# Shaping a minibinder against a mycobacterial HicB protein

How can a small helical protein grip a surface that mixes exposed aromatic rings, polar strands and charges of both signs? It must cover the nonpolar patches while replacing the hydrogen bonds that water would otherwise supply. That is the problem posed here by a HicB family toxin-antitoxin protein from Mycobacteriaceae.

Target sequence: MYEFKIEIKREGRWWMVYIPEIDGVTQARRLAEAPTMARDYIALDRGIPVSEITVEIASIRMEEPAFRELLDTARQIKHTRAQAAELERESTQQARDFAHWLVTYGVPVRDIAVLLGISPQRVSQLANS

Starting 63-residue minibinder: MSAYRYLRAVLRAARAGERRGLGSEVERFFGKQSEPYASPFRELDEPPPTSIEGLEALVERLR

Structure prediction before any mutation:
């Protein structure tokens, strides 16, 4: 029912957990515990049952300037990896279809390999899949 | 984050709980804040406060 935003910052060996909406601060040793620590703080500070509190992580930051915003960077890396995997699947399917098609017209595996820029062994695998 | 600002935030939550008669919740809250990785005690080389009064005195001393 009540939703709060939290900002997490790595400070020394701790994840500091800031709750700006109530000017609250707590800390967690492990990042996964930060939402629970924040909910416990809010419950006590505001007199709200912990079961009625949800938190949203708005940012995760490092003190070191080279890693200014971890949450967005991690999300971008995961997204980029997913896109690469999808493109690989699509390229493999296109190559498979191409090899299947050309084999039916009698094009030698060696020539299909030249066209695709891959090994004849790989073409043979695609044609038989 | 300085020890002062962290402890002040902890004190505020403890006081709010005490005002609402939530003494057992405040004690549990202190337990979580006093665990080894609640680091202000390492900077102060002191035993952790066990009461709101003790925490108040510590916060005032760090002001």
């Amino acid at each position: 029912m009540y939703e709060f935003k939290i900002e997490i910052k790595r400070e020394g060996r701790w994840w500091m957990v800031y709750i700006p909406e109530i000017d609250g601060v707590t800390q967690a040793r492990r990042l996964a515990e930060a939402p629970t620590m924040a909910r416990d703080y809010i419950a006590l500070d505001r007199g709200i049952p912990v079961s009625e509190i949800t938190v949203e992580i708005a940012s995760i930051r490092m003190e070191e300037p080279a890693f200014r915003e971890l949450l967005d960077t991690a999300r971008q890396i995961k997204h980029t990896r997913a896109q690469a995997a999808e493109l690989e699947r699509e390229s493999t399917q296109q190559a498979r279809d191409f090899a299947h098609w050309l084999v039916t017209y009698g094009v030698p595996v060696r020539d299909i390999a030249v066209l695709l820029g891959i090994s004849p062994q790989r073409v043979s695998q695609l044609a038989n899949s | 984050m300085s020890a002062y600002r962290y402890l002040r935030a902890v004190l505020r939550a403890a006081r709010a709980g005490e005002r609402r008669g939530l003494g057992s919740e405040v004690e549990r809250f202190f337990g979580k804040q006093s665990e080894p990785y609640a680091s202000p005690f390492r900077e102060l080389d002191e035993p952790p406060p066990t009461s709101i009064e003790g925490l108040e005195a510590l916060v005032e001393r760090l002001r």

The site spans target strands carrying W14 and V25 to Q27, and a helical stretch carrying D40, Y41, L44 and D45. All structures and outcomes here come from computational prediction and assessment of the interface, not from experiment. Mutations are always in the binder, and each variant is built on and compared with the baseline, the best design so far.

## 1. M1E/R20D/Y37V

This variant ranks worse than the starting design. In the baseline, the binder's terminal M1 rests on target Y18 and V25, R20 in helix 1 hydrogen-bonds to the target D45 backbone, and Y37 in helix 2 touches target W14. The variant has no reliable placement, so lost packing and unwelcome negative charge are only possible causes.

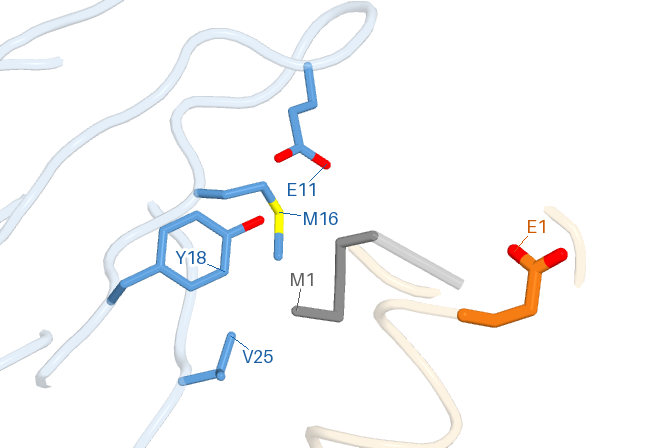
M1E overlaid on the baseline pose near target E11, Y18 and V25, with the old side chain gray, the new one orange and target residues blue. Only one of the repeated predictions is pictured each time, with dashes for its possible hydrogen bonds; the text counts only contacts that most of the models share.

## 2. Y6L/A13S/F29I

The calculation disfavors these mutations. Binder Y6 in helix 1 lies against target T26 and Q27, while A13 and helix 2's F29 flank target Y41. Removing both rings and adding a hydroxyl may erode this packing, but the new binding mode is uncertain.

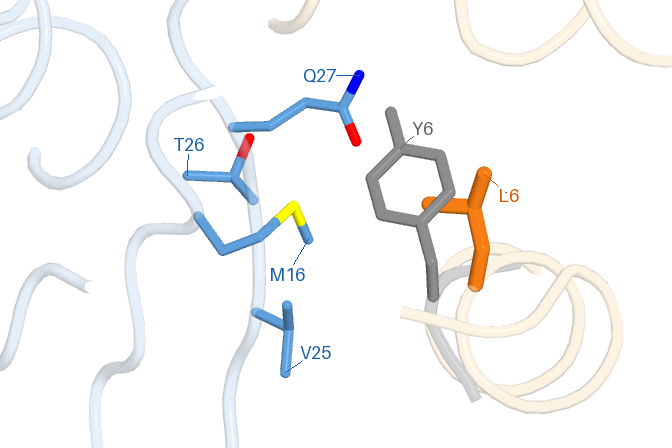
Y6L overlaid on the baseline pose near target M16, T26 and Q27.

## 3. R20L/E25R/S39T

The modelled interaction gets weaker, with no dependable pose. Binder E25 and S39 in helix 2 only graze the target, making R20 the likeliest loss: leucine's side chain cannot donate a hydrogen bond to the target D45 backbone.

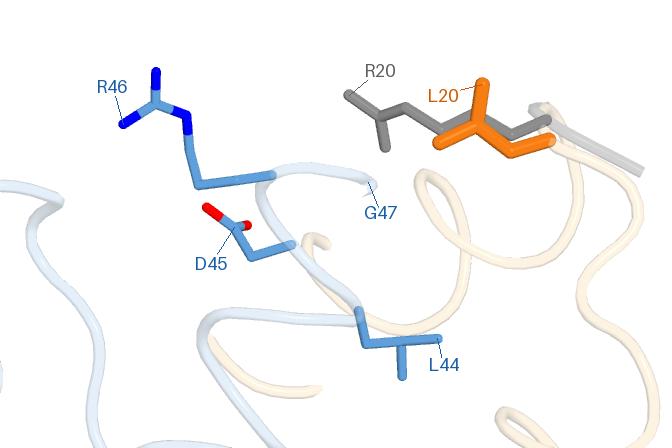
R20L beside target L44, D45, R46 and G47.

## 4. A9S/P36F/E53D

This combination ranks far better and becomes the baseline. In helix 1, S9 keeps alanine's contacts and adds hydrogen bonds to target Y41 and the V25 backbone, showing what a small hydroxyl can offer in close quarters.

In helix 2, P36 only brushed target W14, whereas F36 spreads across target W14, Q27, R29 and M37. Binder R5 also gains a salt bridge to target D23, while D53 in helix 3 makes no lasting contact. S9 and F36 both plausibly contribute, though their shares cannot be separated.

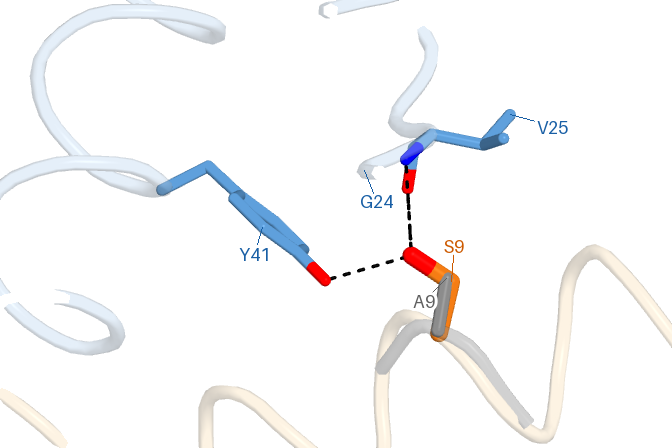
A9S beside target G24, V25 and Y41.

## 5. R12Y/L22V/E25K

The ranking falls sharply, and the binder cannot be placed reliably. Binder R12 in helix 1 bonds to the backbone of target I22 and D23 and pairs with target D45, a network tyrosine is unlikely to reproduce. Shortening the binder's loop residue L22 may also cost its contact with target L44.

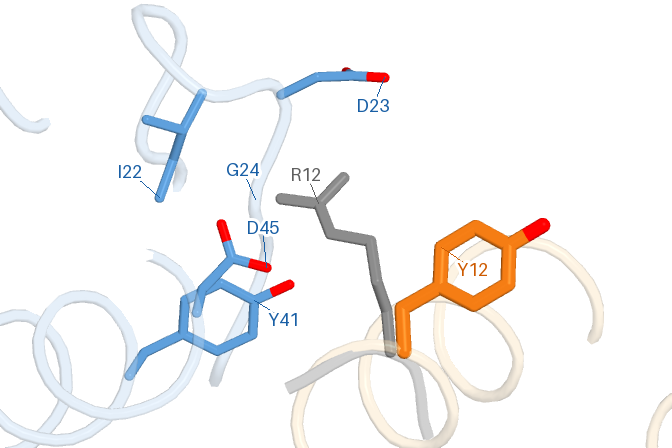
R12Y overlaid on the baseline pose near target I22, D23 and D45.

## 6. A16I/R20E/E25Y

These mutations are expected to hurt badly. Binder A16 in helix 1 sits against target D45, where isoleucine may be too bulky, and glutamate cannot replace R20's hydrogen bonds to the target L44 and D45 backbone. With no trustworthy pose, both explanations are tentative.

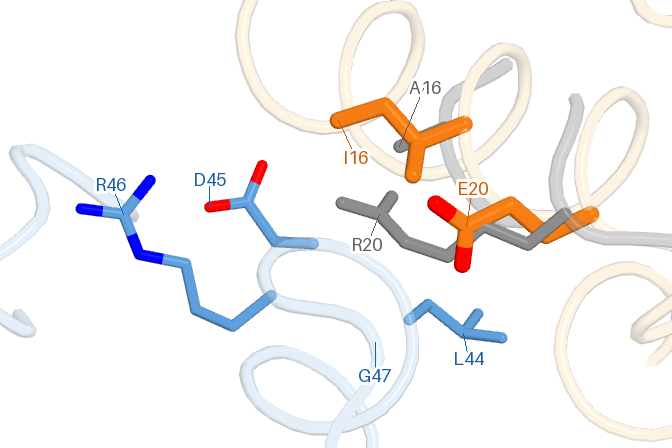
R20E and A16I overlaid on the baseline pose near target L44 to G47.

## 7. A13V/R20Y/F36H

The calculation strongly disfavors this variant. Binder V13 adds contact with target L44, but Y20 lies against target R46 and G47 without arginine's hydrogen bonds. Binder H36 keeps target W14 and bonds to Q27 through the backbone, yet loses R29 and M37. The binder's R5 salt bridge also disappears, and the gains apparently cannot offset these losses.

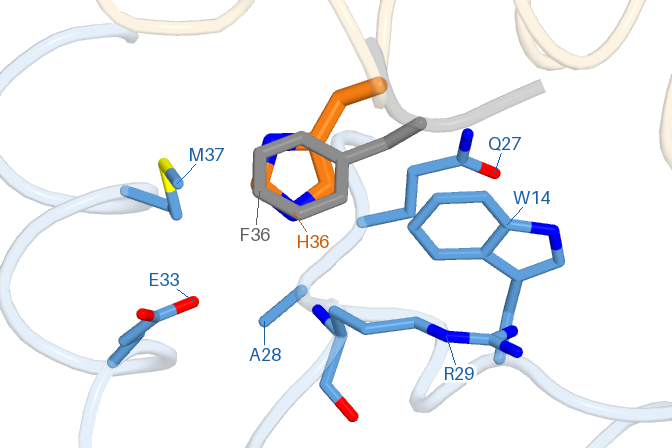
F36H among target W14, Q27, R29 and M37.

## 8. Y6R/A16K/F36P

The modelled interaction gets much weaker, and its geometry is unresolved. Restoring proline removes the binder's broad F36 ring, while arginine replaces a Y6 ring that touched target M16, T26 and Q27. Lysine at binder position 16 could pair with target D45 in principle, but may lack room.

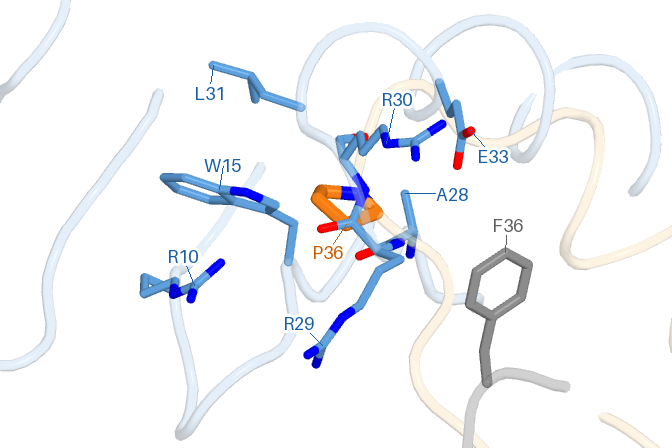
F36P overlaid on the baseline pose, with target A28, R29 and E33 among the residues drawn.

## 9. M1L/A13F/F36T

This set ranks far worse and yields no credible pose. M1L is chemically mild, but phenylalanine at binder position 13 may crowd target Y41, and threonine probably covers too little of the patch around target W14.

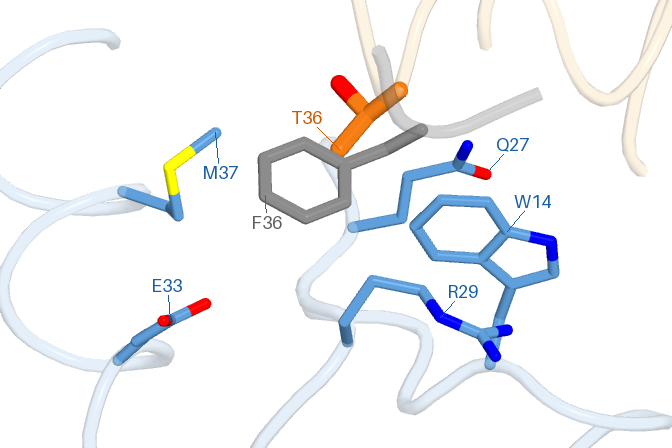
F36T near target W14, Q27, R29 and M37.

## 10. V26I/K32D/F36A

A large predicted loss follows these helix 2 mutations. Binder I26 gains contact with target L44, but A36 no longer reaches target R29 or M37. K32D turns a salt bridge with target D40 into a close approach of like charges, so repulsion probably compounds the lost packing.

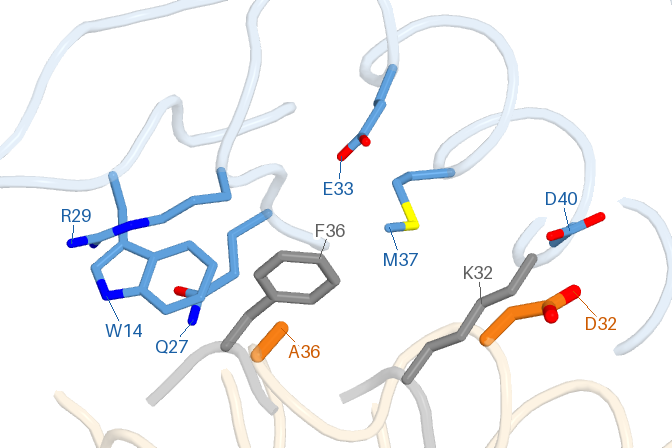
F36A and K32D with target W14, M37 and D40.

## 11. Y6K/A14L/Q33N

The calculation favors this variant, and its mutations carry forward. Binder K6 gives up tyrosine's contacts with target T26 and Q27 but keeps M16 and forms a salt bridge with E11, which suits lysine's nonpolar stem and charged tip. In helix 2, N33 bonds to target Q27 where glutamine bonded to T26. L14 in helix 1 makes no lasting contact.

Elsewhere, binder E35 gains contact with target W14 and a salt bridge to R29, while M1's hydrogen bond and R5's salt bridge vanish. The benefit may come from this rearrangement as a whole.

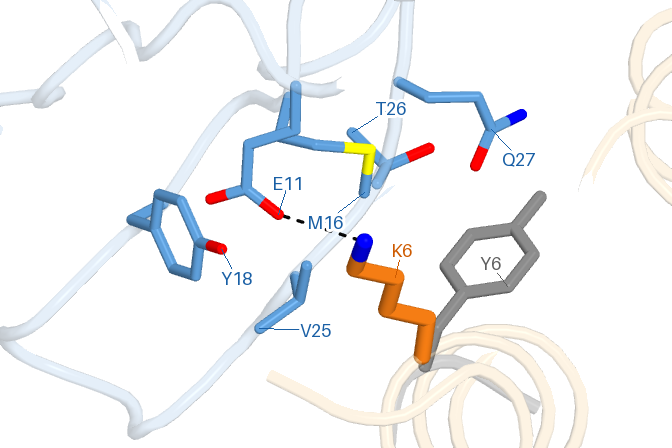
Y6K near target E11, M16, T26 and Q27.

## 12. R12L/A13V/F29W

The modelled interaction weakens greatly, leaving the binder's position in doubt. Leucine cannot sustain binder R12's polar network, and enlarging both A13 and F29 may overfill the space around target Y41.

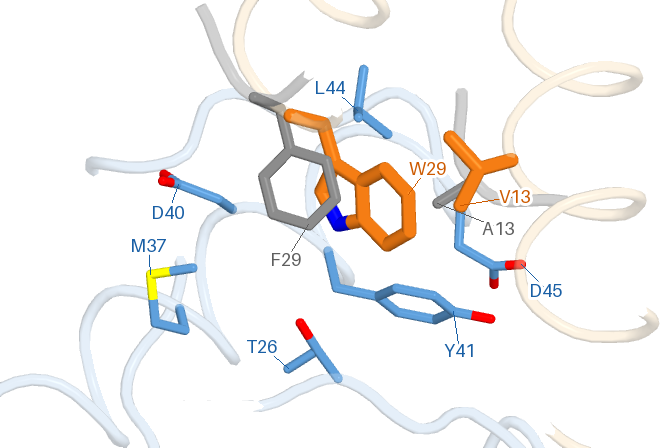
F29W and A13V around target D40, Y41 and L44.

## 13. R20Y/E35W/P40W

This variant ranks worse. Binder Y20 again keeps target R46 and G47 but lacks arginine's hydrogen bonds. Binder W35 touches target W14 at the cost of the R29 salt bridge, while loop position 40 and F36 both lose contact with that tryptophan. Larger rings seem a poor trade for polar contacts here.

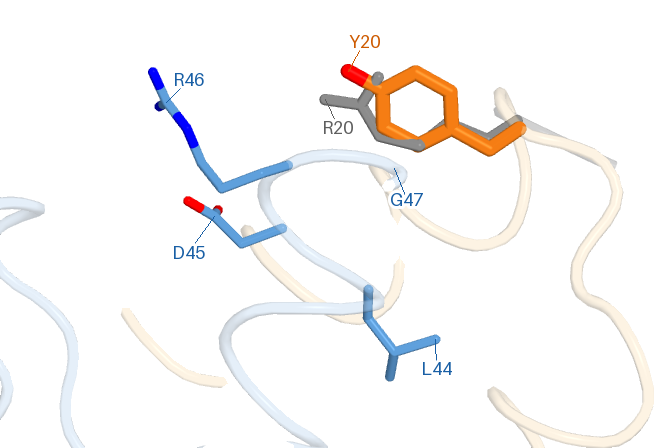
R20Y beside target L44, D45, R46 and G47.

## 14. S9F/R20E/E35Q

These mutations are strongly disfavored, and no convincing pose emerges. Phenylalanine lacks binder S9's hydroxyl and probably cannot fit between target V25 and Y41. The other mutations remove the binder's R20 hydrogen-bond donor and the charge that paired E35 with target R29.

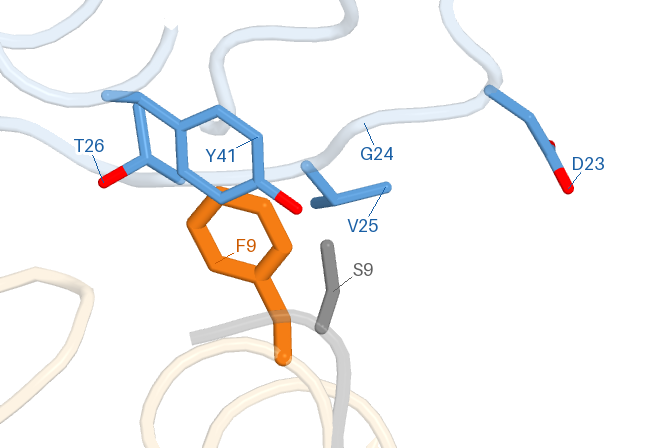
S9F overlaid on the baseline pose near target V25 and Y41.

## 15. S9G/E25S/F36M

The ranking drops steeply. Binder G9 keeps only its backbone bond to target Y41, and M36 touches target T26 and Q27 while leaving W14 and M16. The binder's E35 salt bridge is lost too, and position 25 stays peripheral. Smallness alone seems insufficient at position 9, as does hydrophobicity at 36.

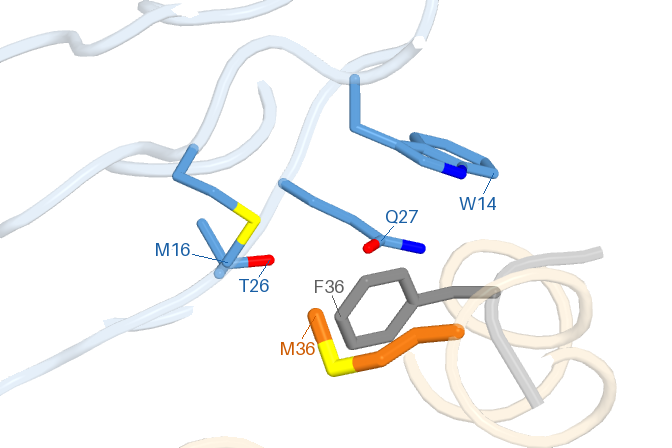
F36M near target W14, M16, T26 and Q27.

## 16. V10I/Y37F/S39D

These mutations are expected to help, and they join the baseline. In helix 1, I10 rests against target T26, where valine only skimmed the site. In helix 2, position 39 goes from no lasting contact to a salt bridge with target R13, plus packing and a hydrogen bond with W14. Position 37 stays out of contact, while binder K32 and N33 gain hydrogen bonds to target Q27 and T26, respectively. Closer fit and complementary charge may both contribute.

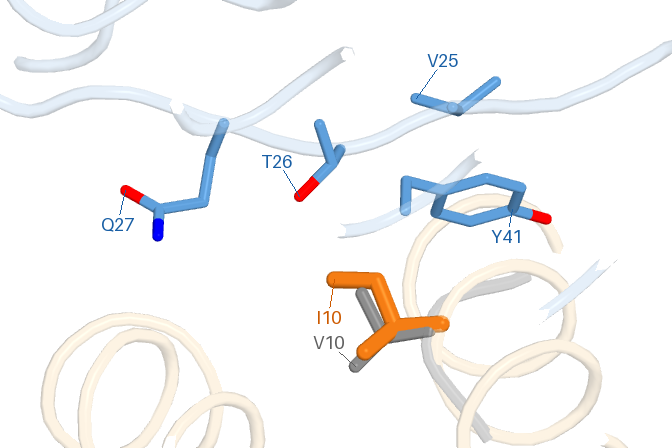
V10I beside target V25, T26, Q27 and Y41.

## 17. I10A/A16H/R42A

This variant ranks far worse, with no settled pose. Alanine probably falls short of target T26, and histidine may crowd target D45. Removing the binder's loop residue R42 should relieve repulsion with target R13 but also sacrifices their packing.

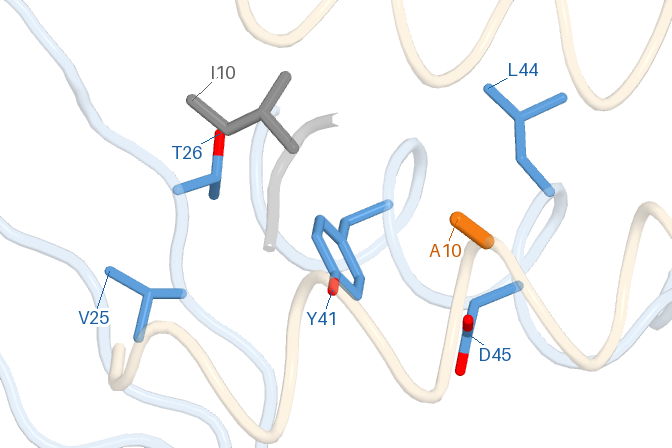
I10A overlaid on the baseline pose near target V25, T26 and Y41.

## 18. S9F/R12Y/F36V

The modelled interaction gets far weaker. Rings replace binder S9 and R12, which both hydrogen-bond to target Y41, while valine removes the ring beside target W14. The predicted placement is too uncertain to apportion the loss.

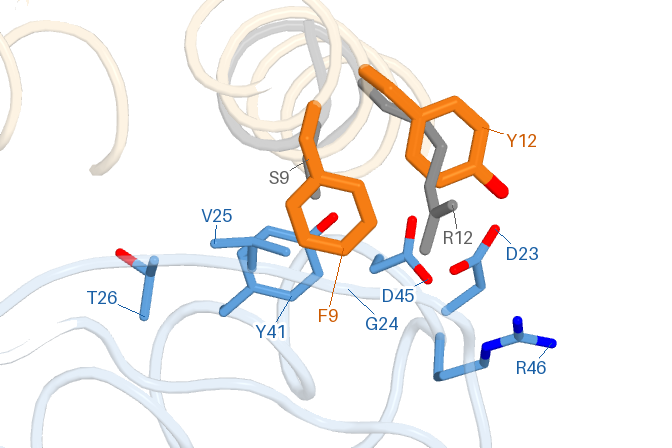
S9F and R12Y overlaid on the baseline pose near target V25, Y41 and D45.

## 19. F29W/K32T/F36Y

The calculation disfavors this combination by a wide margin. Binder W29 keeps target D40 and L44 but loses M37 and Y41, and T32 abandons all of lysine's contacts, including the D40 salt bridge. Binder Y36 trades target M16 for M37, so the tyrosine itself may not be the problem.

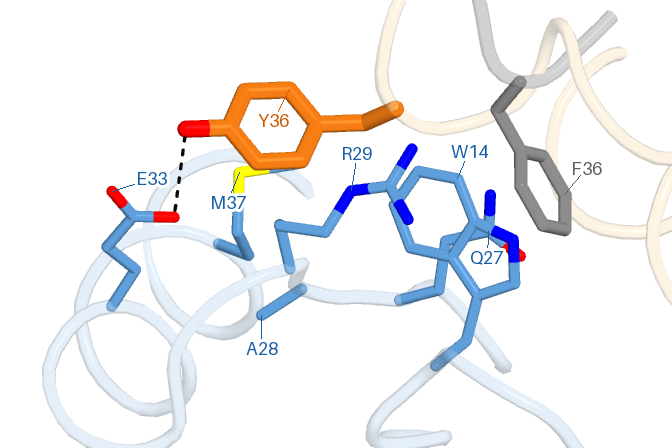
F36Y near target W14, Q27 and M37, with the old binder overlaid on the new pose.

## The best design

Variant 16 is the overall best, combining A9S/P36F/E53D, Y6K/A14L/Q33N and V10I/Y37F/S39D. It ranks far better than the start, and its interface is predicted with confidence.

Final sequence: MSAYRKLRSILRALRAGERRGLGSEVERFFGKNSEFFADPFRELDEPPPTSIDGLEALVERLR

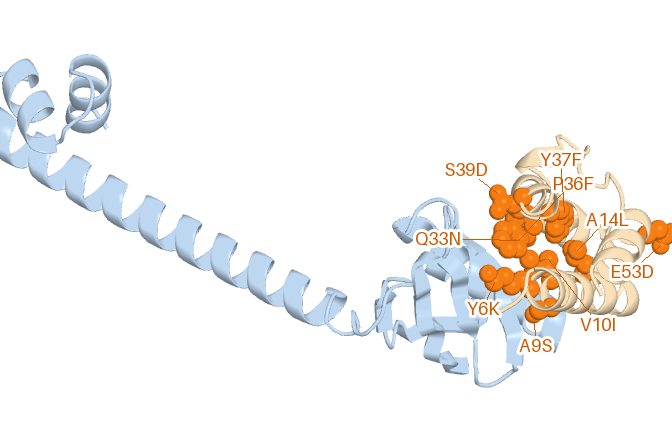
The whole final complex, with the target pale blue, the binder pale orange and side chains that differ from the start as orange spheres.

## What this target wants

Because mutations came in groups, these preferences are inferences. In binder helix 1, the predictions favor a small hydroxyl at 9 between target V25 and Y41, isoleucine at 10 against target T26, and alanines at 13 and 16. They favor arginines at 12 and 20 to bond with the target backbone around D23 and D45.

In helix 2, they favor phenylalanine at 29 against target Y41 and L44, and at 36 against target W14, with asparagine at 33 bonding to target T26 and Q27. Complementary charges complete the modelled interface: binder K6 with target E11, K32 with D40, E35 with R29, and D39 with R13.

The predictions argue against bulk at binder positions 9, 13 and 16, tryptophan at 29, an acid facing target D40, shrinking the ring at 36, and trading the hydrogen bonds of binder R12 or R20 for packing alone.